Minibinder variants against ribosomal protein uS8

The target is bacterial small ribosomal subunit protein uS8.

Target sequence: MDTTANMLTTIINAQRVRKQRVALPYSKFREALAELFKTKGLVSAVRVQDGPLPKLIVTLTYSKAGKARINGVKRLSTPGLRVYKQHQAIPRSINTDGTVIVSTSHGLMDDKAARQKGLGGELVCEVW

Starting binder: SEAEKMVDLMLETMEFLYNRAEAGEVTEEDYQMGERVARMGEREVKRSGDKYAKMVLTVHQMFLDELREAMQ

In silico complex, binder last:
Amino acid sequence: MDTTANMLTTIINAQRVRKQRVALPYSKFREALAELFKTKGLVSAVRVQDGPLPKLIVTLTYSKAGKARINGVKRLSTPGLRVYKQHQAIPRSINTDGTVIVSTSHGLMDDKAARQKGLGGELVCEVW
Amino acid sequence: SEAEKMVDLMLETMEFLYNRAEAGEVTEEDYQMGERVARMGEREVKRSGDKYAKMVLTVHQMFLDELREAMQ
């Protein structure tokens, strides 16, 4: 089950026990989401570990005080109310260093990438 | 703290449910247990105002919706 919530849960769990990195089963979805997080500084590195069961290796980011980097999630779409925006109407995160995750026809991307490519989509959540 | 204990419970519950879903073993009873934990989380967040617990509750609610869709 490749989901945004599962990815967030995996990272949050790892951060609470102060792991340096986490290994996930590889998928294109997980890689795209991890790269999005890396671009926004929510994780520090993303690597694919080849093998019979490929793994996505994500290196975690901590603050100066050793605290977890991911500190907030705001839900934008729910099953009861889906929020779609054209690229021009995609909001910016109001949090410094935050990102809006957009589900587009070209996959998951952040708000800036979606605007640059002229892609609208469903606003999934904001993470900071 | 009570907020910290609730955070641990929500994270543990999501991990448990994820593993059962990946094994093809998740049931409606499992999903309903996840919903009960979400309601506990809602009460704790309302009581304490703890921002970290609110974040984890948000992720827990997202997870449950995604799990429900995958069970269909």

All structures and mutation effects here come from computational prediction, not from measurement.

1. The starting binder, the first parent, takes M to Q at position 14 in helix 1, plus T to M at 58, E to V at 66 and A to Y at 70 in helix 3. M14 touches target T9, T58 target V73 and R75, and A70 target M1, while E66 hydrogen-bonds to target T3 and the A5 backbone. The modelled interface deteriorates sharply, leaving no reliable pose. Valine cannot make E66's hydrogen bonds, one possible cause among several.

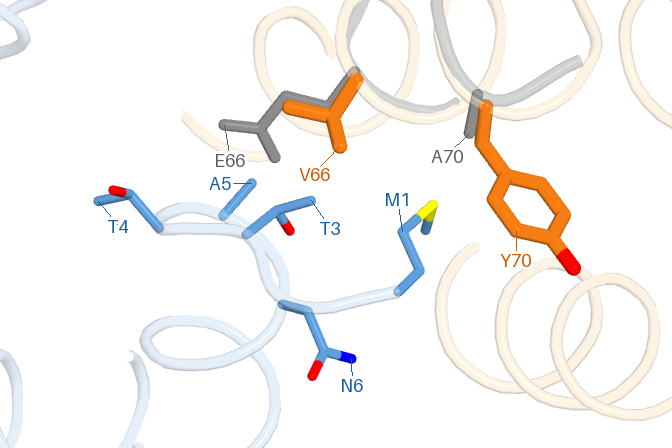
Mutations E to V at 66 and A to Y at 70, overlaid on the parent's pose near target M1, T3 and A5, with old side chains gray, new ones orange and target residues blue. Each close-up shows one of several predicted models, with close polar atoms joined by dashes; only those that persist from model to model count as bonds in the text.

2. Helix 1 takes A to S at position 3, V to I at 7 and Y to E at 18. Binder A3 has no steady contact, V7 touches target R16, and Y18 meets target M1 and N6 and hydrogen-bonds to R30. The variant comes out ahead in the prediction and becomes the parent. I7 keeps target R16, E18 trades the R30 bond for one to the target's M1 backbone, and binder Y52 picks up target I12. Glutamate may suit the target's amino terminus, though its contribution is not isolated.

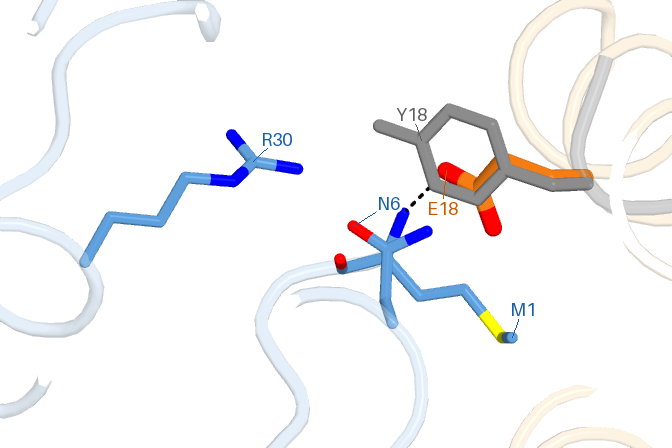
Y to E at position 18, with target M1, N6 and R30.

3. Helix 3 takes E to F at position 66, L to E at 67 and E to Q at 69. E66 hydrogen-bonds to target T3 and A5, L67 touches target M1, and E69 forms a salt bridge with target R82. These mutations are predicted to impair binding severely. No dependable pose emerges, perhaps because polar pairing and hydrophobic packing are disturbed together.

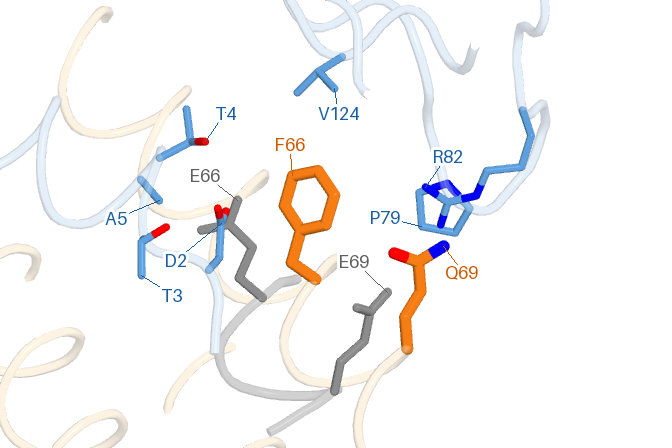
E to F at 66 and E to Q at 69, near target T3, A5 and R82.

4. T to E at position 58 changes a residue lying against target V73 and K74. The mutation is predicted to be neutral, and the parent stays. E58 keeps both contacts and hydrogen-bonds to the target's R75 backbone, a gain possibly offset by stripping water from the carboxylate.

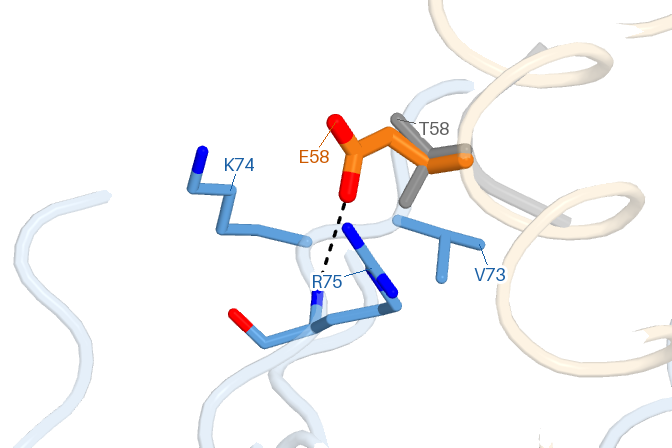
T to E at position 58, beside target V73, K74 and R75.

5. This variant combines E to F at position 18, M to S at 55, M to Y at 62 and L to E at 67. E18 and L67 contact target M1. In helix 3, M55 nestles among target I12 and I70 through V73, and M62 meets target R75 and C125. The variant falls far behind in the prediction and cannot be placed confidently. Lost methionine packing may contribute.

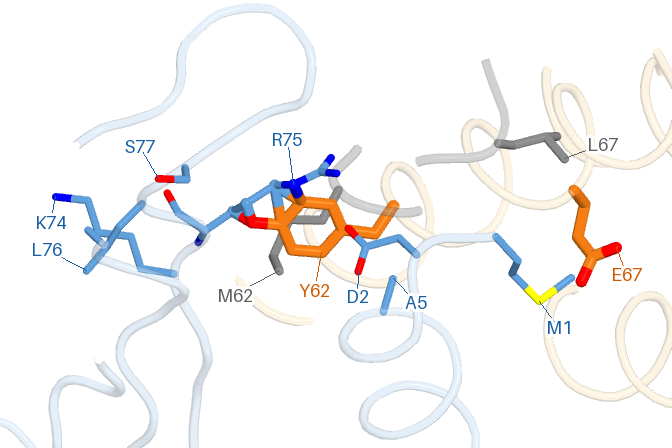
M to Y at 62 and L to E at 67, near target M1, A5 and R75.

6. Helix 1 takes E to V at position 18, A to M at 21 and E to Y at 22. E18 bonds to the backbone of target M1, a residue that A21 and E22 only graze. The set is predicted to be strongly deleterious. M21 reaches target M1 and Y22 hydrogen-bonds to target N6 and R30, but binder positions 18, 63 and 67 all lose M1, which may outweigh those gains.

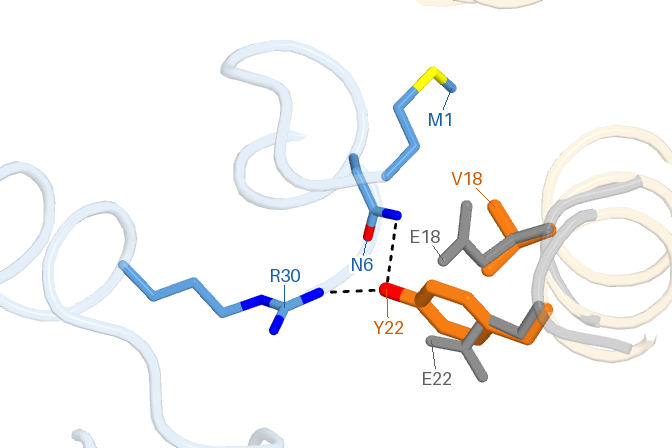
E to Y at 22 and E to V at 18, with target M1, N6 and R30.

7. V to W at position 59 replaces a helix 3 residue surrounded by target A5, L8, T9 and V73. Predicted binding is greatly impaired, with no settled pose. The indole is probably too large for a space that fits valine.

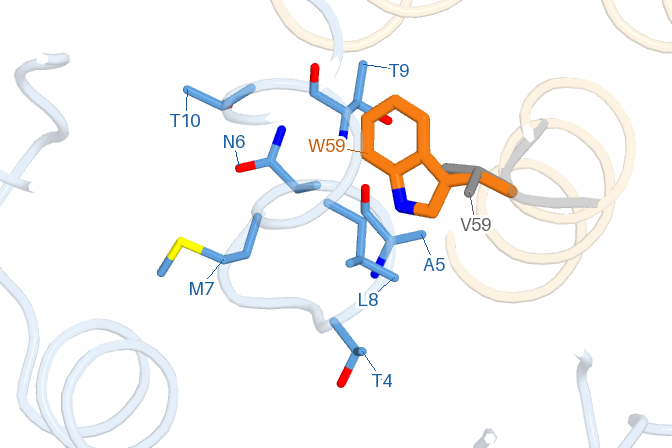
V to W at position 59, overlaid on the parent's pose near target A5, L8 and T9.

8. The mutations are I to E at position 7, Y to N at 52 and M to L at 55. I7 touches target R16, while Y52 and M55 in helix 3 share target I12. The modelled interface deteriorates greatly, and the binder's placement becomes uncertain. Branched leucine may fit poorly where flexible methionine sits, although the two polar replacements could also be responsible.

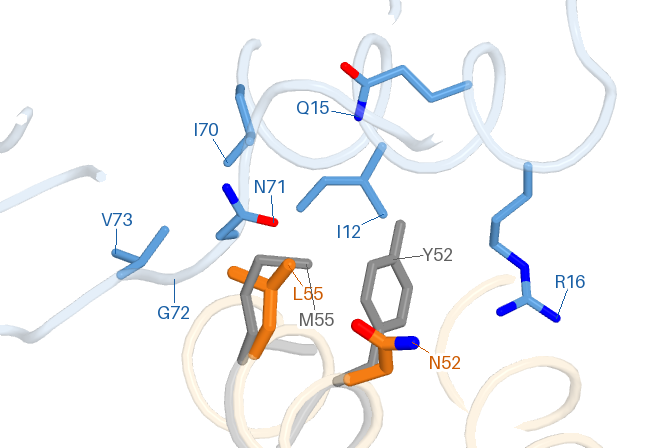
M to L at 55 and Y to N at 52, near target I12, I70 and V73.

9. The parent receives E to N at position 18, D to L at 65 and L to I at 67. E18 and L67 contact target M1, and D65 in helix 3 forms a salt bridge with target R75. This variant comes out far behind in the prediction. N18 bonds to target N6 instead of M1, and L65 touches target R75 without pairing its charge. Losing either carboxylate could explain the result.

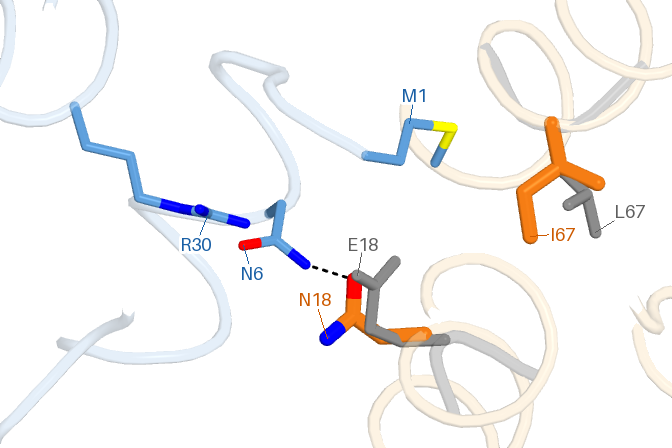
E to N at 18 and L to I at 67, with target M1, N6 and R30.

10. I to D at position 7 accompanies Y to S at 52 and D to W at 65. The old residues contact target R16, I12 and R75, respectively. A large impairment of binding is predicted. D7 only skims R16, S52 has no steady partner, and W65 lies along target S77 through P79 and R82. That new packing apparently cannot replace the lost salt bridge and hydrophobic contacts.

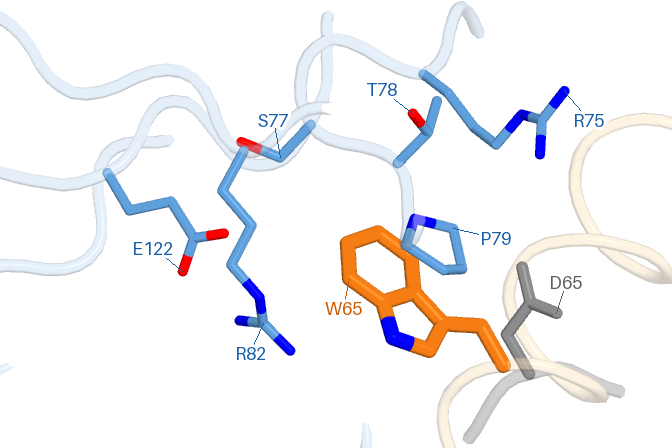
D to W at position 65, near target R75, P79 and R82.

11. L to F at position 11 alters a helix 1 residue resting on target I12 and N13. The mutation is predicted to improve binding and is carried forward. F11 also reaches target T9, and binder Y52 gains a hydrogen bond to the target's I12 backbone. The broader ring probably covers this face of the target helix more fully.

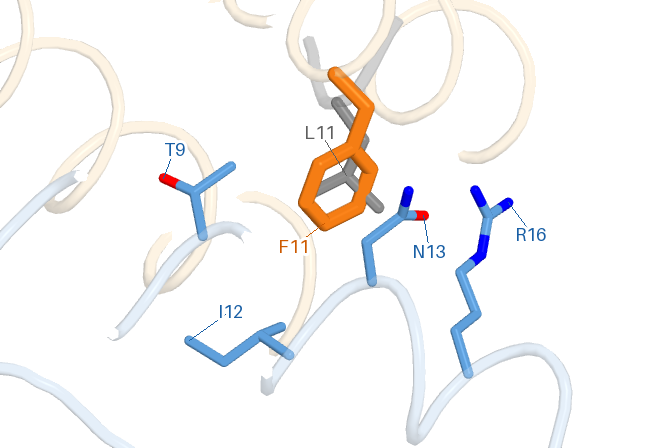
L to F at position 11, against target T9, I12, N13 and R16.

12. Helix 2 takes Q to E at position 32 and G to A at 34, neither a steady contact, alongside Y to E at 52, where tyrosine engages target I12 and R16. The variant comes out level in the prediction and is not kept. E52 gives up I12 but forms a salt bridge with R16, plausibly an even trade.

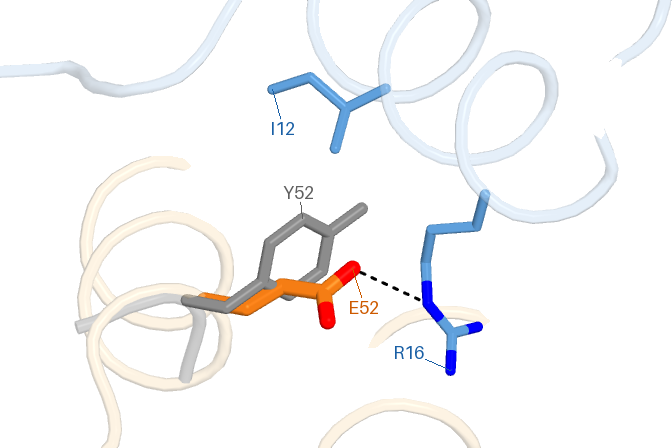
Y to E at position 52, with target I12 and R16.

13. F to Q at position 11 replaces the ring covering target T9, I12 and N13. The modelled interface deteriorates. Q11 retains only N13, suggesting that this site prefers a hydrophobic side chain.

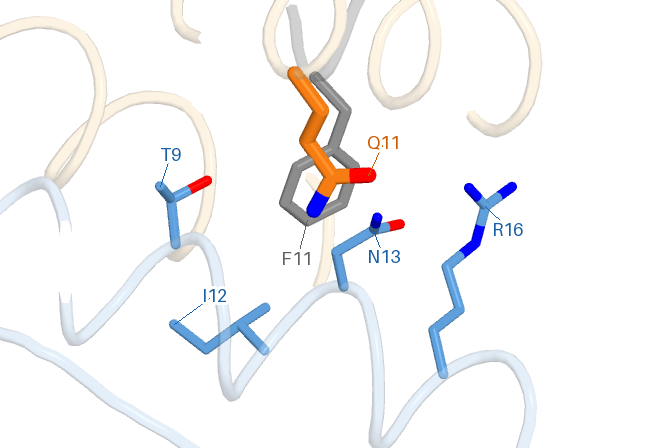
F to Q at position 11, beside target T9, I12, N13 and R16.

14. Y to E at position 52 now appears alone, replacing the tyrosine that contacts target I12 and R16. Predicted binding is essentially unchanged, and the parent stays. The salt bridge to R16 again replaces the I12 contacts, supporting the idea of an even trade.

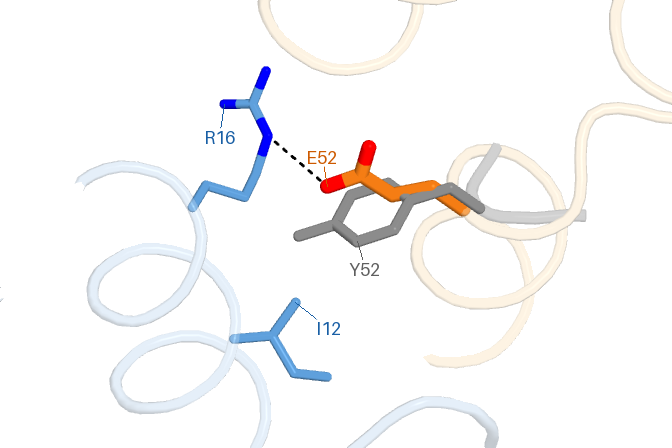
Y to E at position 52, near target I12 and R16.

15. This variant carries E to Y at position 4, T to D at 58, D to Y at 65 and L to I at 67. Binder E4 in helix 1 grazes target R16, T58 touches target V73 and K74, D65 pairs with target R75, and L67 meets target M1. The combination is predicted to be highly deleterious. Y65 hydrogen-bonds to target R82 and E122, but the R75 salt bridge disappears and binder I7 loses R16. Each replacement of D65 fares poorly, hinting that its charge matters, though none is tested alone.

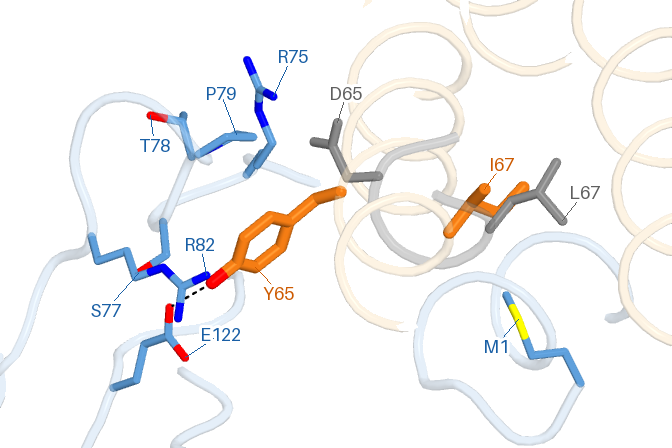
D to Y at 65 and L to I at 67, with target M1, R75, R82 and E122.

16. F to L at position 11 joins three helix 3 mutations: Y to Q at 52, K to E at 54 and Q to E at 61. F11 and Y52 share target I12, K54 has no steady partner, and Q61 brushes target R75. The set is predicted to be neutral and is not adopted. L11 touches only target N13, and Q52 just reaches target N71. The contacts do not explain why these losses are tolerated.

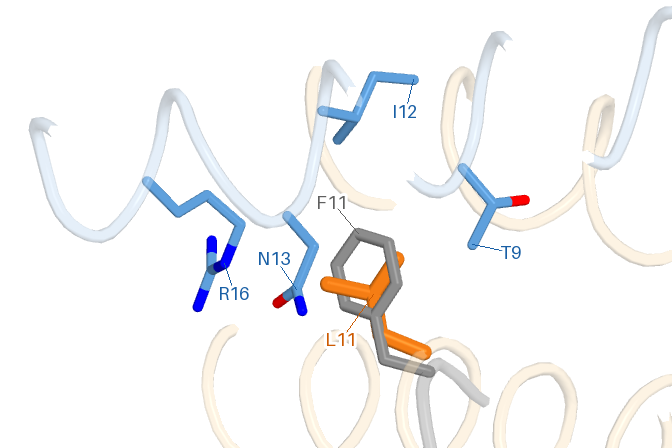
F to L at position 11, with target T9, I12, N13 and R16.

17. The mutations are I to L at position 7, F to D at 11, M to L at 55 and M to G at 62. I7 and F11 cover the target helix between T9 and R16, while the methionines reach target strand residues including V73 and R75. The modelled interface deteriorates severely, with no trustworthy pose. Aspartate puts a charge on a hydrophobic patch and glycine removes a packing side chain, both plausible causes.

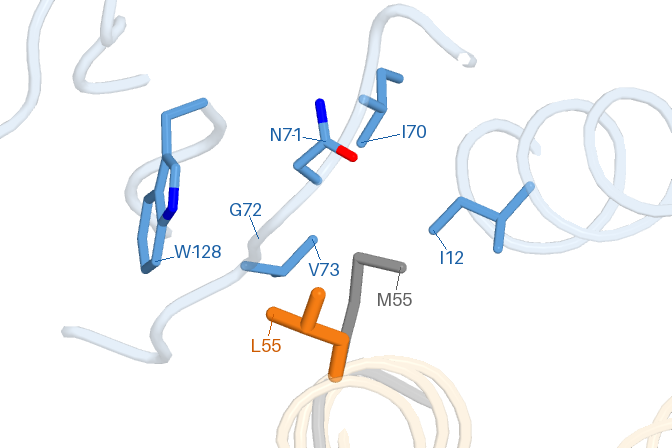
M to L at position 55, overlaid on the parent's pose near target I12, I70 and V73.

18. M to W at position 55 changes the residue tucked between target I12 and I70 through V73. The variant lands far behind in the prediction, without a well-defined pose. A bulky, rigid ring probably cannot follow the contour that methionine does.

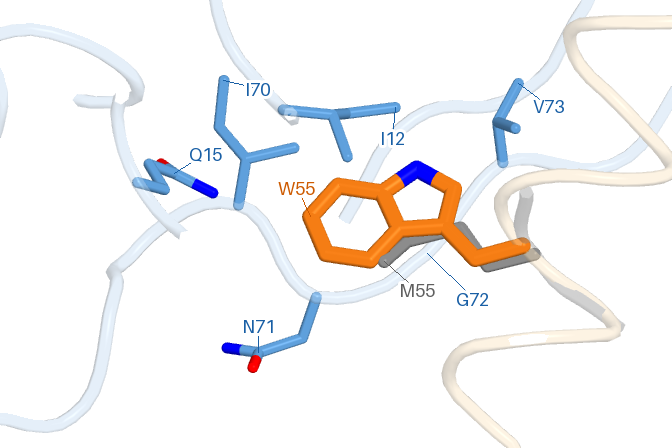
M to W at position 55, among target I12, I70, N71, G72 and V73.

19. Helix 1 takes M to I at position 6 and R to K at 20, and helix 3 takes Y to E at 52 and A to L at 70. Binder M6 and R20 lack steady contacts, Y52 engages target I12 and R16, and A70 scarcely reaches target M1. The combination is predicted to be beneficial and becomes the parent. E52 pairs with R16, and L70 settles against M1. Since E52 alone is neutral, the added leucine packing is a plausible source of the gain, but it is not isolated.

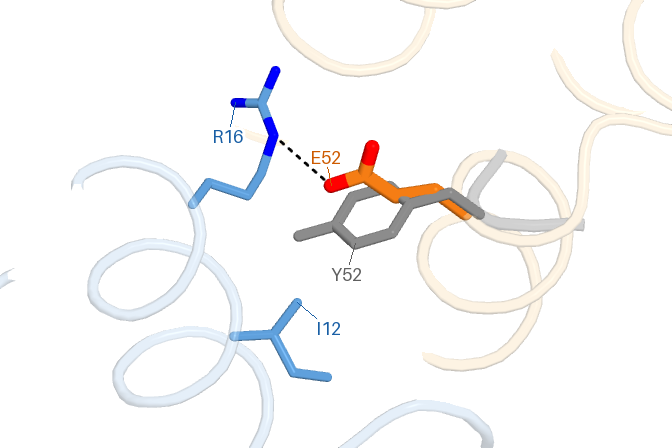
Y to E at position 52, beside target I12 and R16.

Variant 19 is the best design overall, far ahead of the start in the prediction. It carries the new binder residues S3, I6, I7, F11, E18, K20, E52 and L70.

Final binder: SESEKIIDLMFETMEFLENKAEAGEVTEEDYQMGERVARMGEREVKRSGDKEAKMVLTVHQMFLDELRELMQ

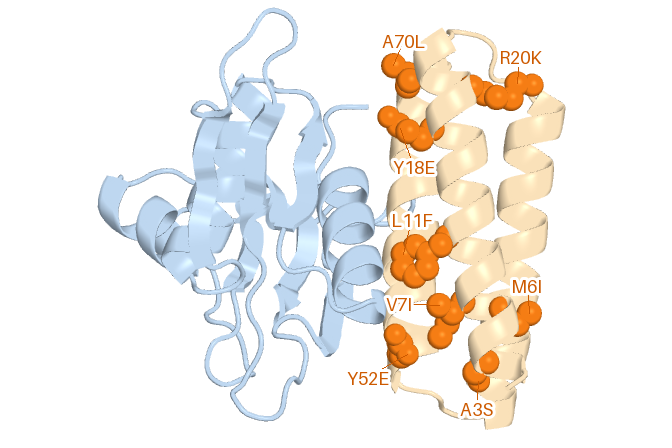
The final complex, with the target pale blue, the binder pale orange and side chains that differ from the start as orange spheres.

The predictions favor a hydrophobic center built from binder helices 1 and 3. F11 and M14 cover the target helix around T9, while M55, V59 and M62 reach the strand bearing target V73 and R75. Single mutations support phenylalanine over leucine or glutamine at 11 and argue strongly against tryptophan at 55 or 59. Binder A21, F63, L67 and L70 provide a second nonpolar patch around target M1.

Around this center, the predictions favor acidic side chains. Binder D8 and E52 pair with target R16, against which I7 also rests, while D65 pairs with target R75 and E69 with target R82. E18 hydrogen-bonds to the target's M1 backbone, and E66 to target T3 and A5. Positions 52 and 58 are more forgiving, each accepting glutamate with little predicted change. Replacing the acids at 18, 65, 66 or 69, or adding one at 7 or 67, appears best avoided, although that evidence comes only from combined mutations.